The starting design was a 116-residue nanobody modelled against a phosphoesterase from Eubacteriaceae, with its CDR2 and CDR3 loops lying across a patch of strands and adjoining loops. All structures and binding effects described here were computed, and none was measured.

Target sequence: MASMKRIGVVSDSHGNIMNLQNAVLAMGEVDAIFHLGDYVRDAKKINVWSKVPVYWIRGNCDMGDSEGVELAKIKIAGKTIMACHGHLFGVKQDLAPLLCRGMEEKVDAVLFGHTHHTFIGEEEGILLLNPGALIGGHYSDAPSYAIVTIDRDEIAGEIHSLNQ

Starting nanobody: QVQLVESGGGLVQPGGRLRLSCAASGFTISEYLMQWYRQSPGTERELVAAIQPLSDSTDYGDSVKGRFTISRDNAKTTVYLEMNSLKPEDTATYYCSARDPDDRYWGRGTQVTVSS

In silico complex, binder last:
Amino acid sequence: MASMKRIGVVSDSHGNIMNLQNAVLAMGEVDAIFHLGDYVRDAKKINVWSKVPVYWIRGNCDMGDSEGVELAKIKIAGKTIMACHGHLFGVKQDLAPLLCRGMEEKVDAVLFGHTHHTFIGEEEGILLLNPGALIGGHYSDAPSYAIVTIDRDEIAGEIHSLNQ
Amino acid sequence: QVQLVESGGGLVQPGGRLRLSCAASGFTISEYLMQWYRQSPGTERELVAAIQPLSDSTDYGDSVKGRFTISRDNAKTTVYLEMNSLKPEDTATYYCSARDPDDRYWGRGTQVTVSS
């Protein structure tokens, strides 16, 4: 029987380790976690709470950090997921460049951050997902994370708000 | 088809050093969470060191922090554990593990014995 894969997605923690911890604990059992950057160094703490693979992405505030990558392409359960912070694709203005890159790379999903706003959409058969930010306070609305599920030939995303 | 083979274990005196190797075949280690675990008889396996996929970010168990170093050579498909300032408490079978979101693999282990 093919098992469903659950993938945790967080972004833009900006040093708020408490919200990061709460998100990792709230997402429950997952097969991997993506931290989409700002700050990539916060992702180091995830393995205190979860022993799954963590894919570290560098954001615009992570310049000079040698940890993580700017863009990752990972195959999970037959689906290909592209992850980046989004700042290099101008995601605050337009998602078309990011979508074009996803089409070029022939991916099933693109995970991005940077905007501090949640997003779920599908274009050209590609799931586009932004988990929102974990920083909280004046910088964004409620802190949030996402779960991407892969079940057989279907990939879908859900956004979850922290604090109820 | 996927195999992990540990080597480099042995008998060493307290204060000594060893380097363990984990040779991987059948996959690309750069996309895997590579870990070293250890186990003494009558205990559960304990995480010793980890190196994350797609980065050189490392993590260590508290009892080995500052003494052990994990590293990875993607071209040779090999993961290393440099063990310095060895103590009798480090005596164990050391296992290499590779994990991605789909699969987890274990090596058969290599024995490290620290004894005067």

Residues were numbered sequentially along each chain, not by an antibody scheme. In CDR2, Gln52 hydrogen-bonded to target Asn47 and the target Val54 backbone, Pro53 and Leu54 rested on target Tyr55, and Ser57 met target Trp56 and Glu67. Leu33 of CDR1 and Arg99 of CDR3 touched the target's own Pro53. Further along CDR3, Pro101 and Asp102 lay against target Ile76.

Round 1 combined Arg99Leu with Asp100Ser, and predicted affinity was higher than for the starting design. Leu99 kept contact with target Pro53 but gave up the arginine's contact with target Val52 and its hydrogen bond to the target Lys51 backbone. Residue 100 remained peripheral, and binder Ser57 lost its backbone hydrogen bond to target Glu67. These losses did not explain the gain. The variant became the running best.

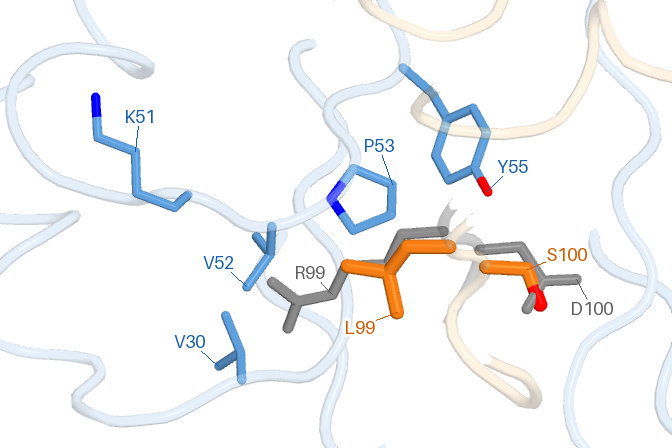
Arg99Leu and Asp100Ser near target Lys51, Val52 and Pro53, with old side chains gray, new ones orange and target residues blue. Each close-up shows one of several predicted models, with close polar atoms joined by dashes; the text counts only contacts that most of the models share.

Round 2 introduced Pro101Trp and Asp102Leu and scored far below the running best. Pro101 had nestled among target Asp31, Ala32, Tyr55 and Ile76, its backbone hydrogen-bonded to target Lys5, while Asp102 had bonded to the target Ala77 backbone. The nanobody now sat differently, with Trp101 near target Trp56 and Val69 and Leu102 on target Pro53 and Tyr55. The original site probably could not accommodate this bulky, nonpolar pair.

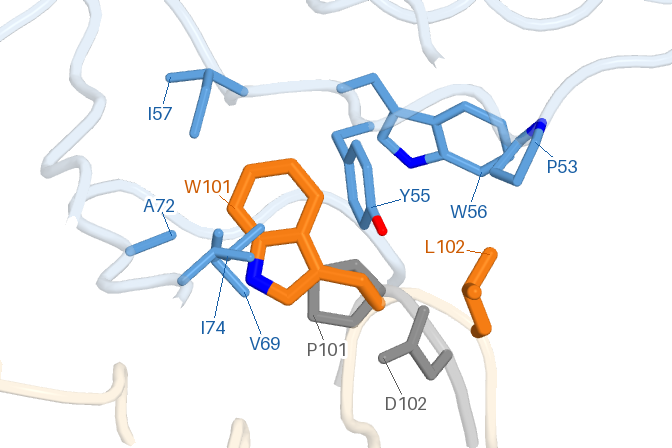
Pro101Trp and Asp102Leu near target Pro53, Tyr55 and Trp56, with the old binder overlaid on the new pose.

In round 3, Ser100Asp was predicted to be deleterious. Serine had only grazed target Pro53, and the restored aspartate grazed target Pro53 and Tyr55. This reversal isolated a benefit of Ser100, perhaps because a carboxylate at the interface edge sheds water without gaining a charged partner.

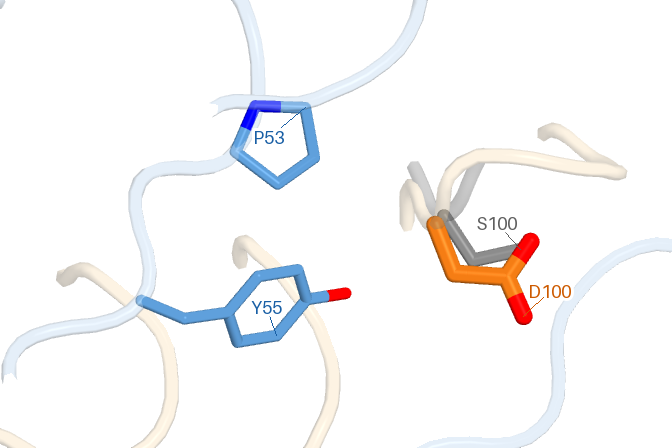
Ser100Asp beside target Pro53 and Tyr55.

Round 4 tested Pro53Phe, and predicted affinity was much lower. Phenylalanine kept the proline's contact with target Tyr55 and also touched target Pro53, but its neighbours rearranged. Binder Gln52 lost its hydrogen bond to target Asn47, Leu54 moved from target Tyr55 to target Ala72, and Ser57 bonded to the target Gly68 backbone. Proline may have been holding CDR2 in shape.

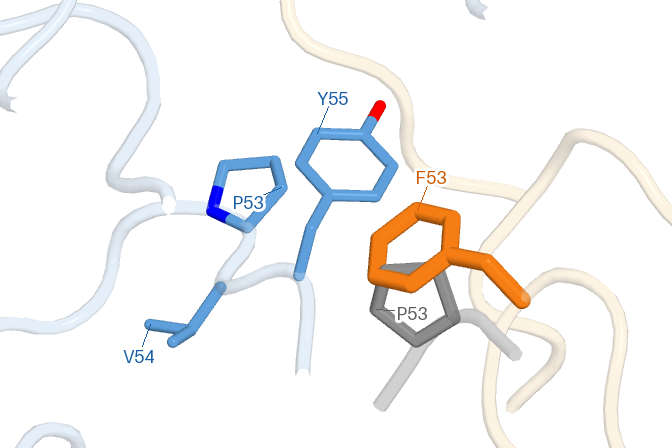
Pro53Phe beside target Pro53, Val54 and Tyr55.

Pro53Tyr and Leu54Thr, paired in round 5, scored far below the running best. Tyr53 reached target Ile74 as well as target Tyr55. Thr54 stayed on target Tyr55 and traded the leucine's contact with target Val69 for a hydrogen bond to the target Trp56 backbone. The new contacts apparently could not offset the loss of proline rigidity, leucine packing or both.

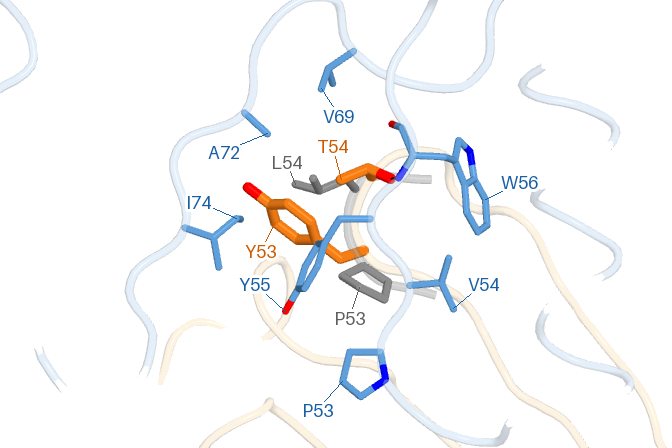
Pro53Tyr and Leu54Thr among target Tyr55, Trp56, Val69 and Ile74.

The round 6 variant, carrying Ser55Gly and Asp102Ser, was predicted to bind more weakly. Ser55 had leaned on target Trp56, whereas glycine only brushed target Glu67. Ser102 preserved the hydrogen bond to the target Ala77 backbone but no longer lay against target Ile76. Either loss of packing could have been responsible.

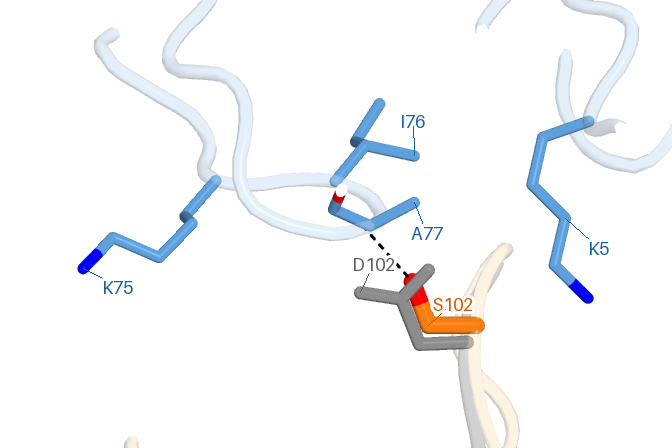
Asp102Ser near target Lys5, Ile76 and Ala77.

Round 7 made the single change Asp102Ala, which was predicted to be strongly deleterious. The nanobody could no longer be placed reliably on the target. Unlike aspartate or serine, alanine has no side-chain oxygen to offer the target Ala77 backbone, suggesting that this hydrogen bond helped anchor CDR3.

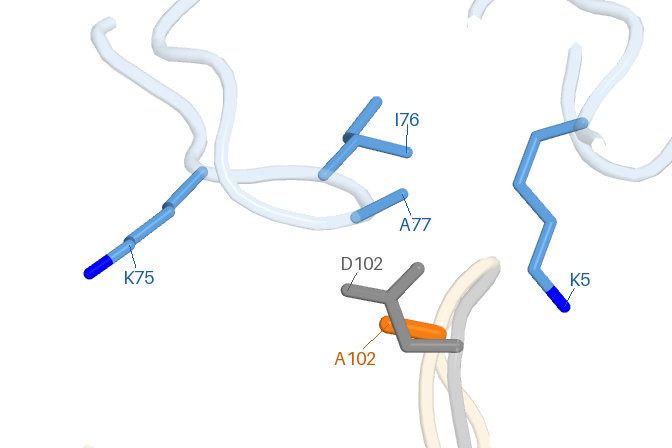
Asp102Ala with target Lys5, Ile76 and Ala77.

With Pro53Gly and Pro101Ile in round 8, predicted affinity was far lower. Binder Pro53 had rested on target Tyr55 and Pro101 had fitted against target Asp31, Ala32 and Ile76, but the variant had no dependable binding geometry. Removing both prolines may have loosened both loops, although their effects could not be separated.

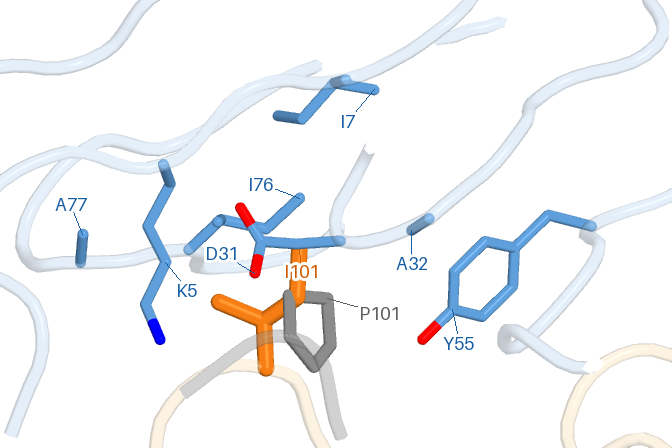
Pro101Ile with target Lys5, Asp31, Ala32 and Ile76.

Round 9 introduced Ser57Pro, and the variant was predicted to bind more tightly. Proline retained the serine's contact with target Trp56 and added one with target Glu67, while binder Ser55 settled against target Gly68. A proline ring suits an aromatic neighbour and restricts the backbone, and either property may have helped. The change joined Leu99 and Ser100 in the running best.

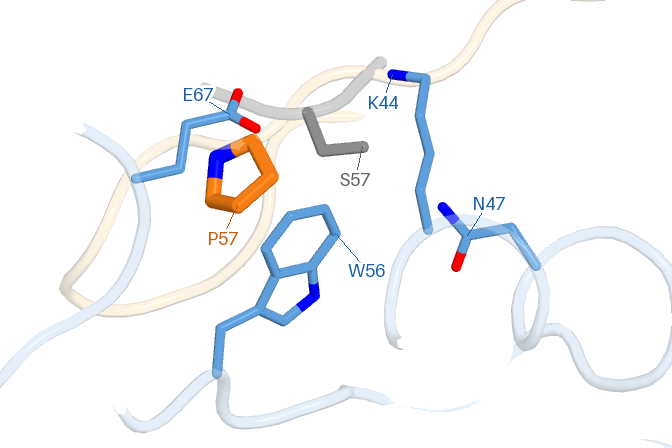
Ser57Pro near target Trp56 and Glu67.

Leu99Phe, in round 10, scored below the new running best. Both side chains lay against target Pro53, so the aromatic ring added bulk without finding another partner. The contacts gave no further explanation.

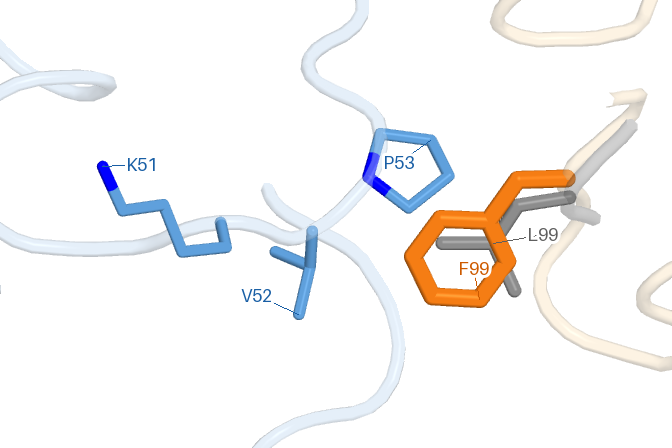
Leu99Phe beside target Lys51, Val52 and Pro53.

In round 11, Pro57Val lowered predicted affinity. Valine still met target Trp56 and Glu67 and also reached target Lys44. Nearby, binder Leu54 picked up target Val69, while Ser55 left target Gly68. Because wider contact did not help, proline's advantage probably lay in the loop shape it imposed.

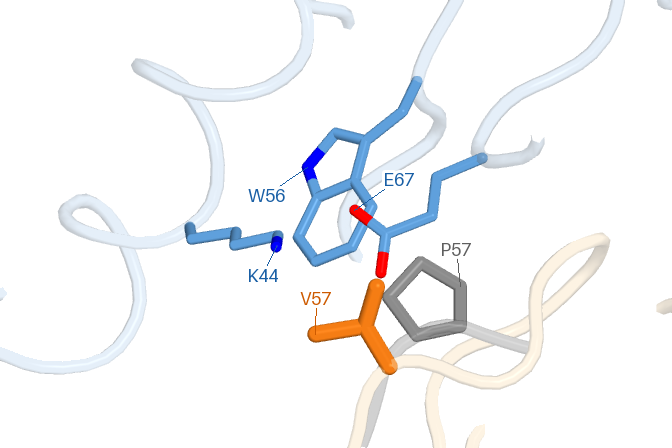
Pro57Val among target Lys44, Trp56 and Glu67.

Round 12 paired Leu99Ile with Ser100Leu, and the variant was predicted to bind much more weakly. Leu99 had rested on target Pro53 with Ser100 just skirting it, but the new placement was too uncertain to assign contacts. Branching near the backbone at 99 or added bulk at 100 may have disturbed CDR3.

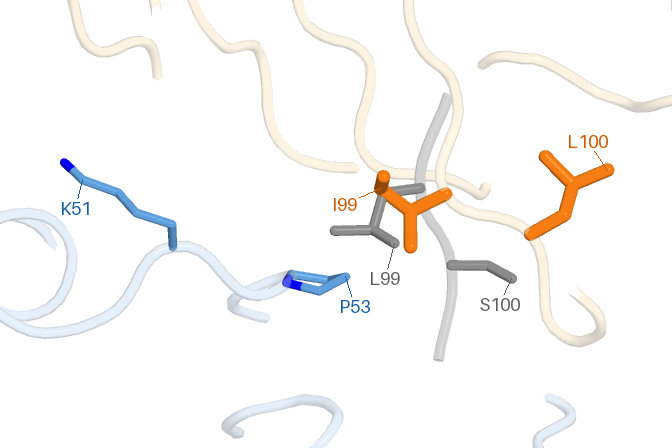
Leu99Ile and Ser100Leu near target Lys51 and Pro53, with the variant overlaid on the earlier pose.

Pro53Tyr and Asp102His together, in round 13, were predicted to be strongly deleterious. No trustworthy arrangement of the complex emerged. The changes removed the proline lying on target Pro53 and Tyr55 and the aspartate bonded to target Ala77, and both positions had already proved sensitive to single changes.

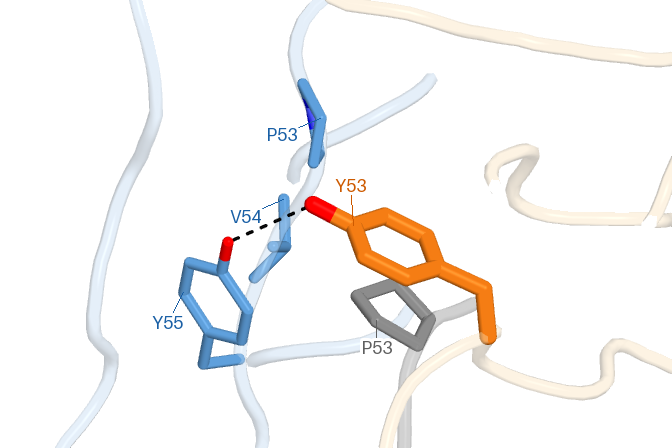
Pro53Tyr with target Pro53, Val54 and Tyr55.

Round 14 repeated Ser100Asp, now alongside Pro57, and scored far below the running best. Either residue made only glancing contact with target Pro53, so direct contacts did not account for the drop. As in round 3, the result was consistent with a cost of negative charge here.

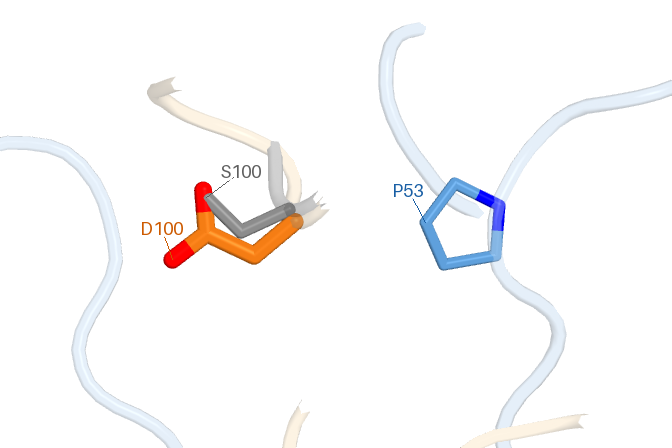
Ser100Asp beside target Pro53.

For Asp59Tyr with Ser100Pro in round 15, predicted affinity was much lower. Asp59 had touched target Asn47 and formed a salt bridge with target Lys51, which tyrosine cannot do, and proline at the peripheral position 100 may have strained CDR3. The variant could not be positioned with confidence, leaving both explanations tentative.

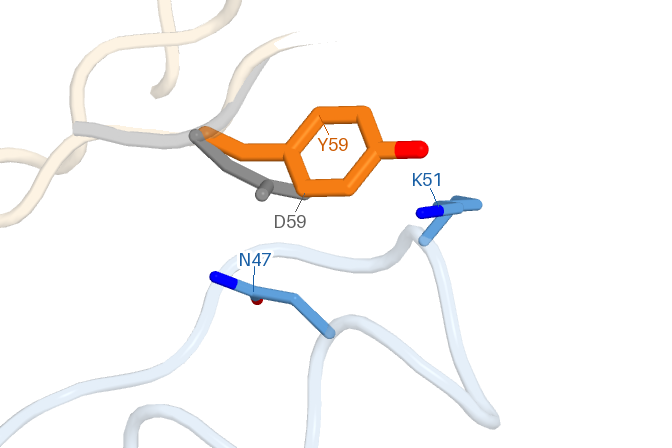
Asp59Tyr near target Asn47 and Lys51, with the variant overlaid on the earlier pose.

Round 16 combined Pro57Leu and Asp102Glu, giving a variant predicted to bind far more weakly. Leu57 kept target Trp56 and Glu67 and added target Lys44, while Glu102 reproduced the aspartate's contacts with target Ile76 and Ala77. The backbone of binder Glu31 gained a hydrogen bond to target Tyr55, and binder Ser55 again left target Gly68. With contacts largely preserved, the penalty may have reflected a looser CDR2, the longer and more flexible glutamate, or both.

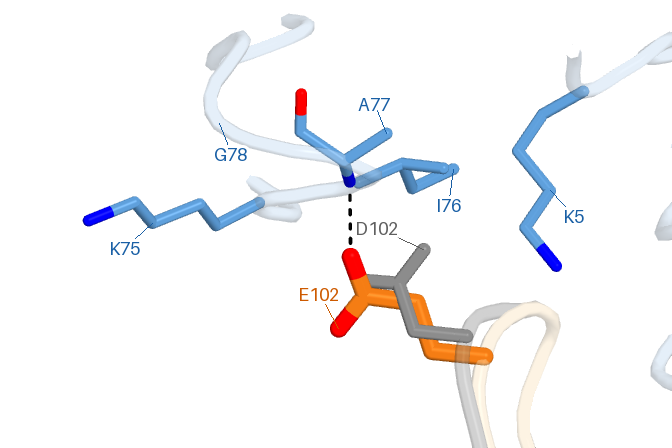
Asp102Glu near target Lys5, Ile76 and Ala77.

The best design overall was that of round 9, which carried Ser57Pro, Arg99Leu and Asp100Ser. It scored far above the starting design, and its interface was predicted with confidence.

Final nanobody: QVQLVESGGGLVQPGGRLRLSCAASGFTISEYLMQWYRQSPGTERELVAAIQPLSDPTDYGDSVKGRFTISRDNAKTTVYLEMNSLKPEDTATYYCSALSPDDRYWGRGTQVTVSS

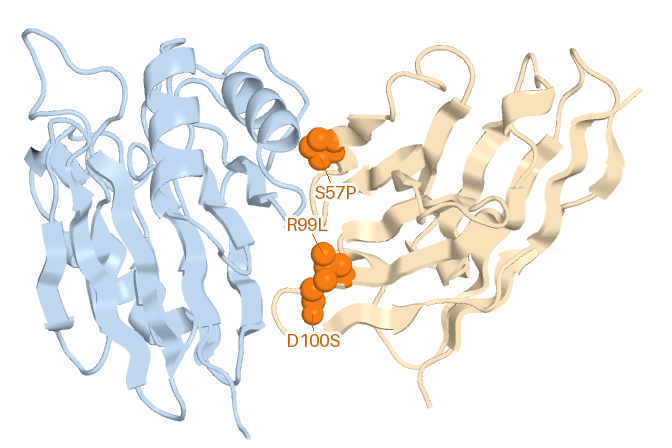
The final complex, with the target pale blue, the binder pale orange and side chains that differ from the start as orange spheres.

The predictions favored compact, conformationally restricted binder residues against the target surface formed by Pro53, Tyr55, Trp56 and Ile76. In CDR2, this meant proline at 53 and 57, accompanied by a nonpolar Leu54. In CDR3, they favored leucine over phenylalanine at 99, a small neutral serine over aspartate at 100, and an aspartate at 102 able both to touch target Ile76 and to hydrogen-bond to the target Ala77 backbone.

Binder Pro101, fitted against target Asp31 and Ala32, and Asp59, paired with target Lys51, also appeared worth keeping, although like Leu54 they were changed only in combination. Binder Leu33 and the hydrogen-bonding Gln52 contributed contacts but were never varied. The predictions disfavored aromatic residues at binder positions 53 and 99, replacement of the interface prolines, negative charge at 100 and loss of the polar side chain at 102.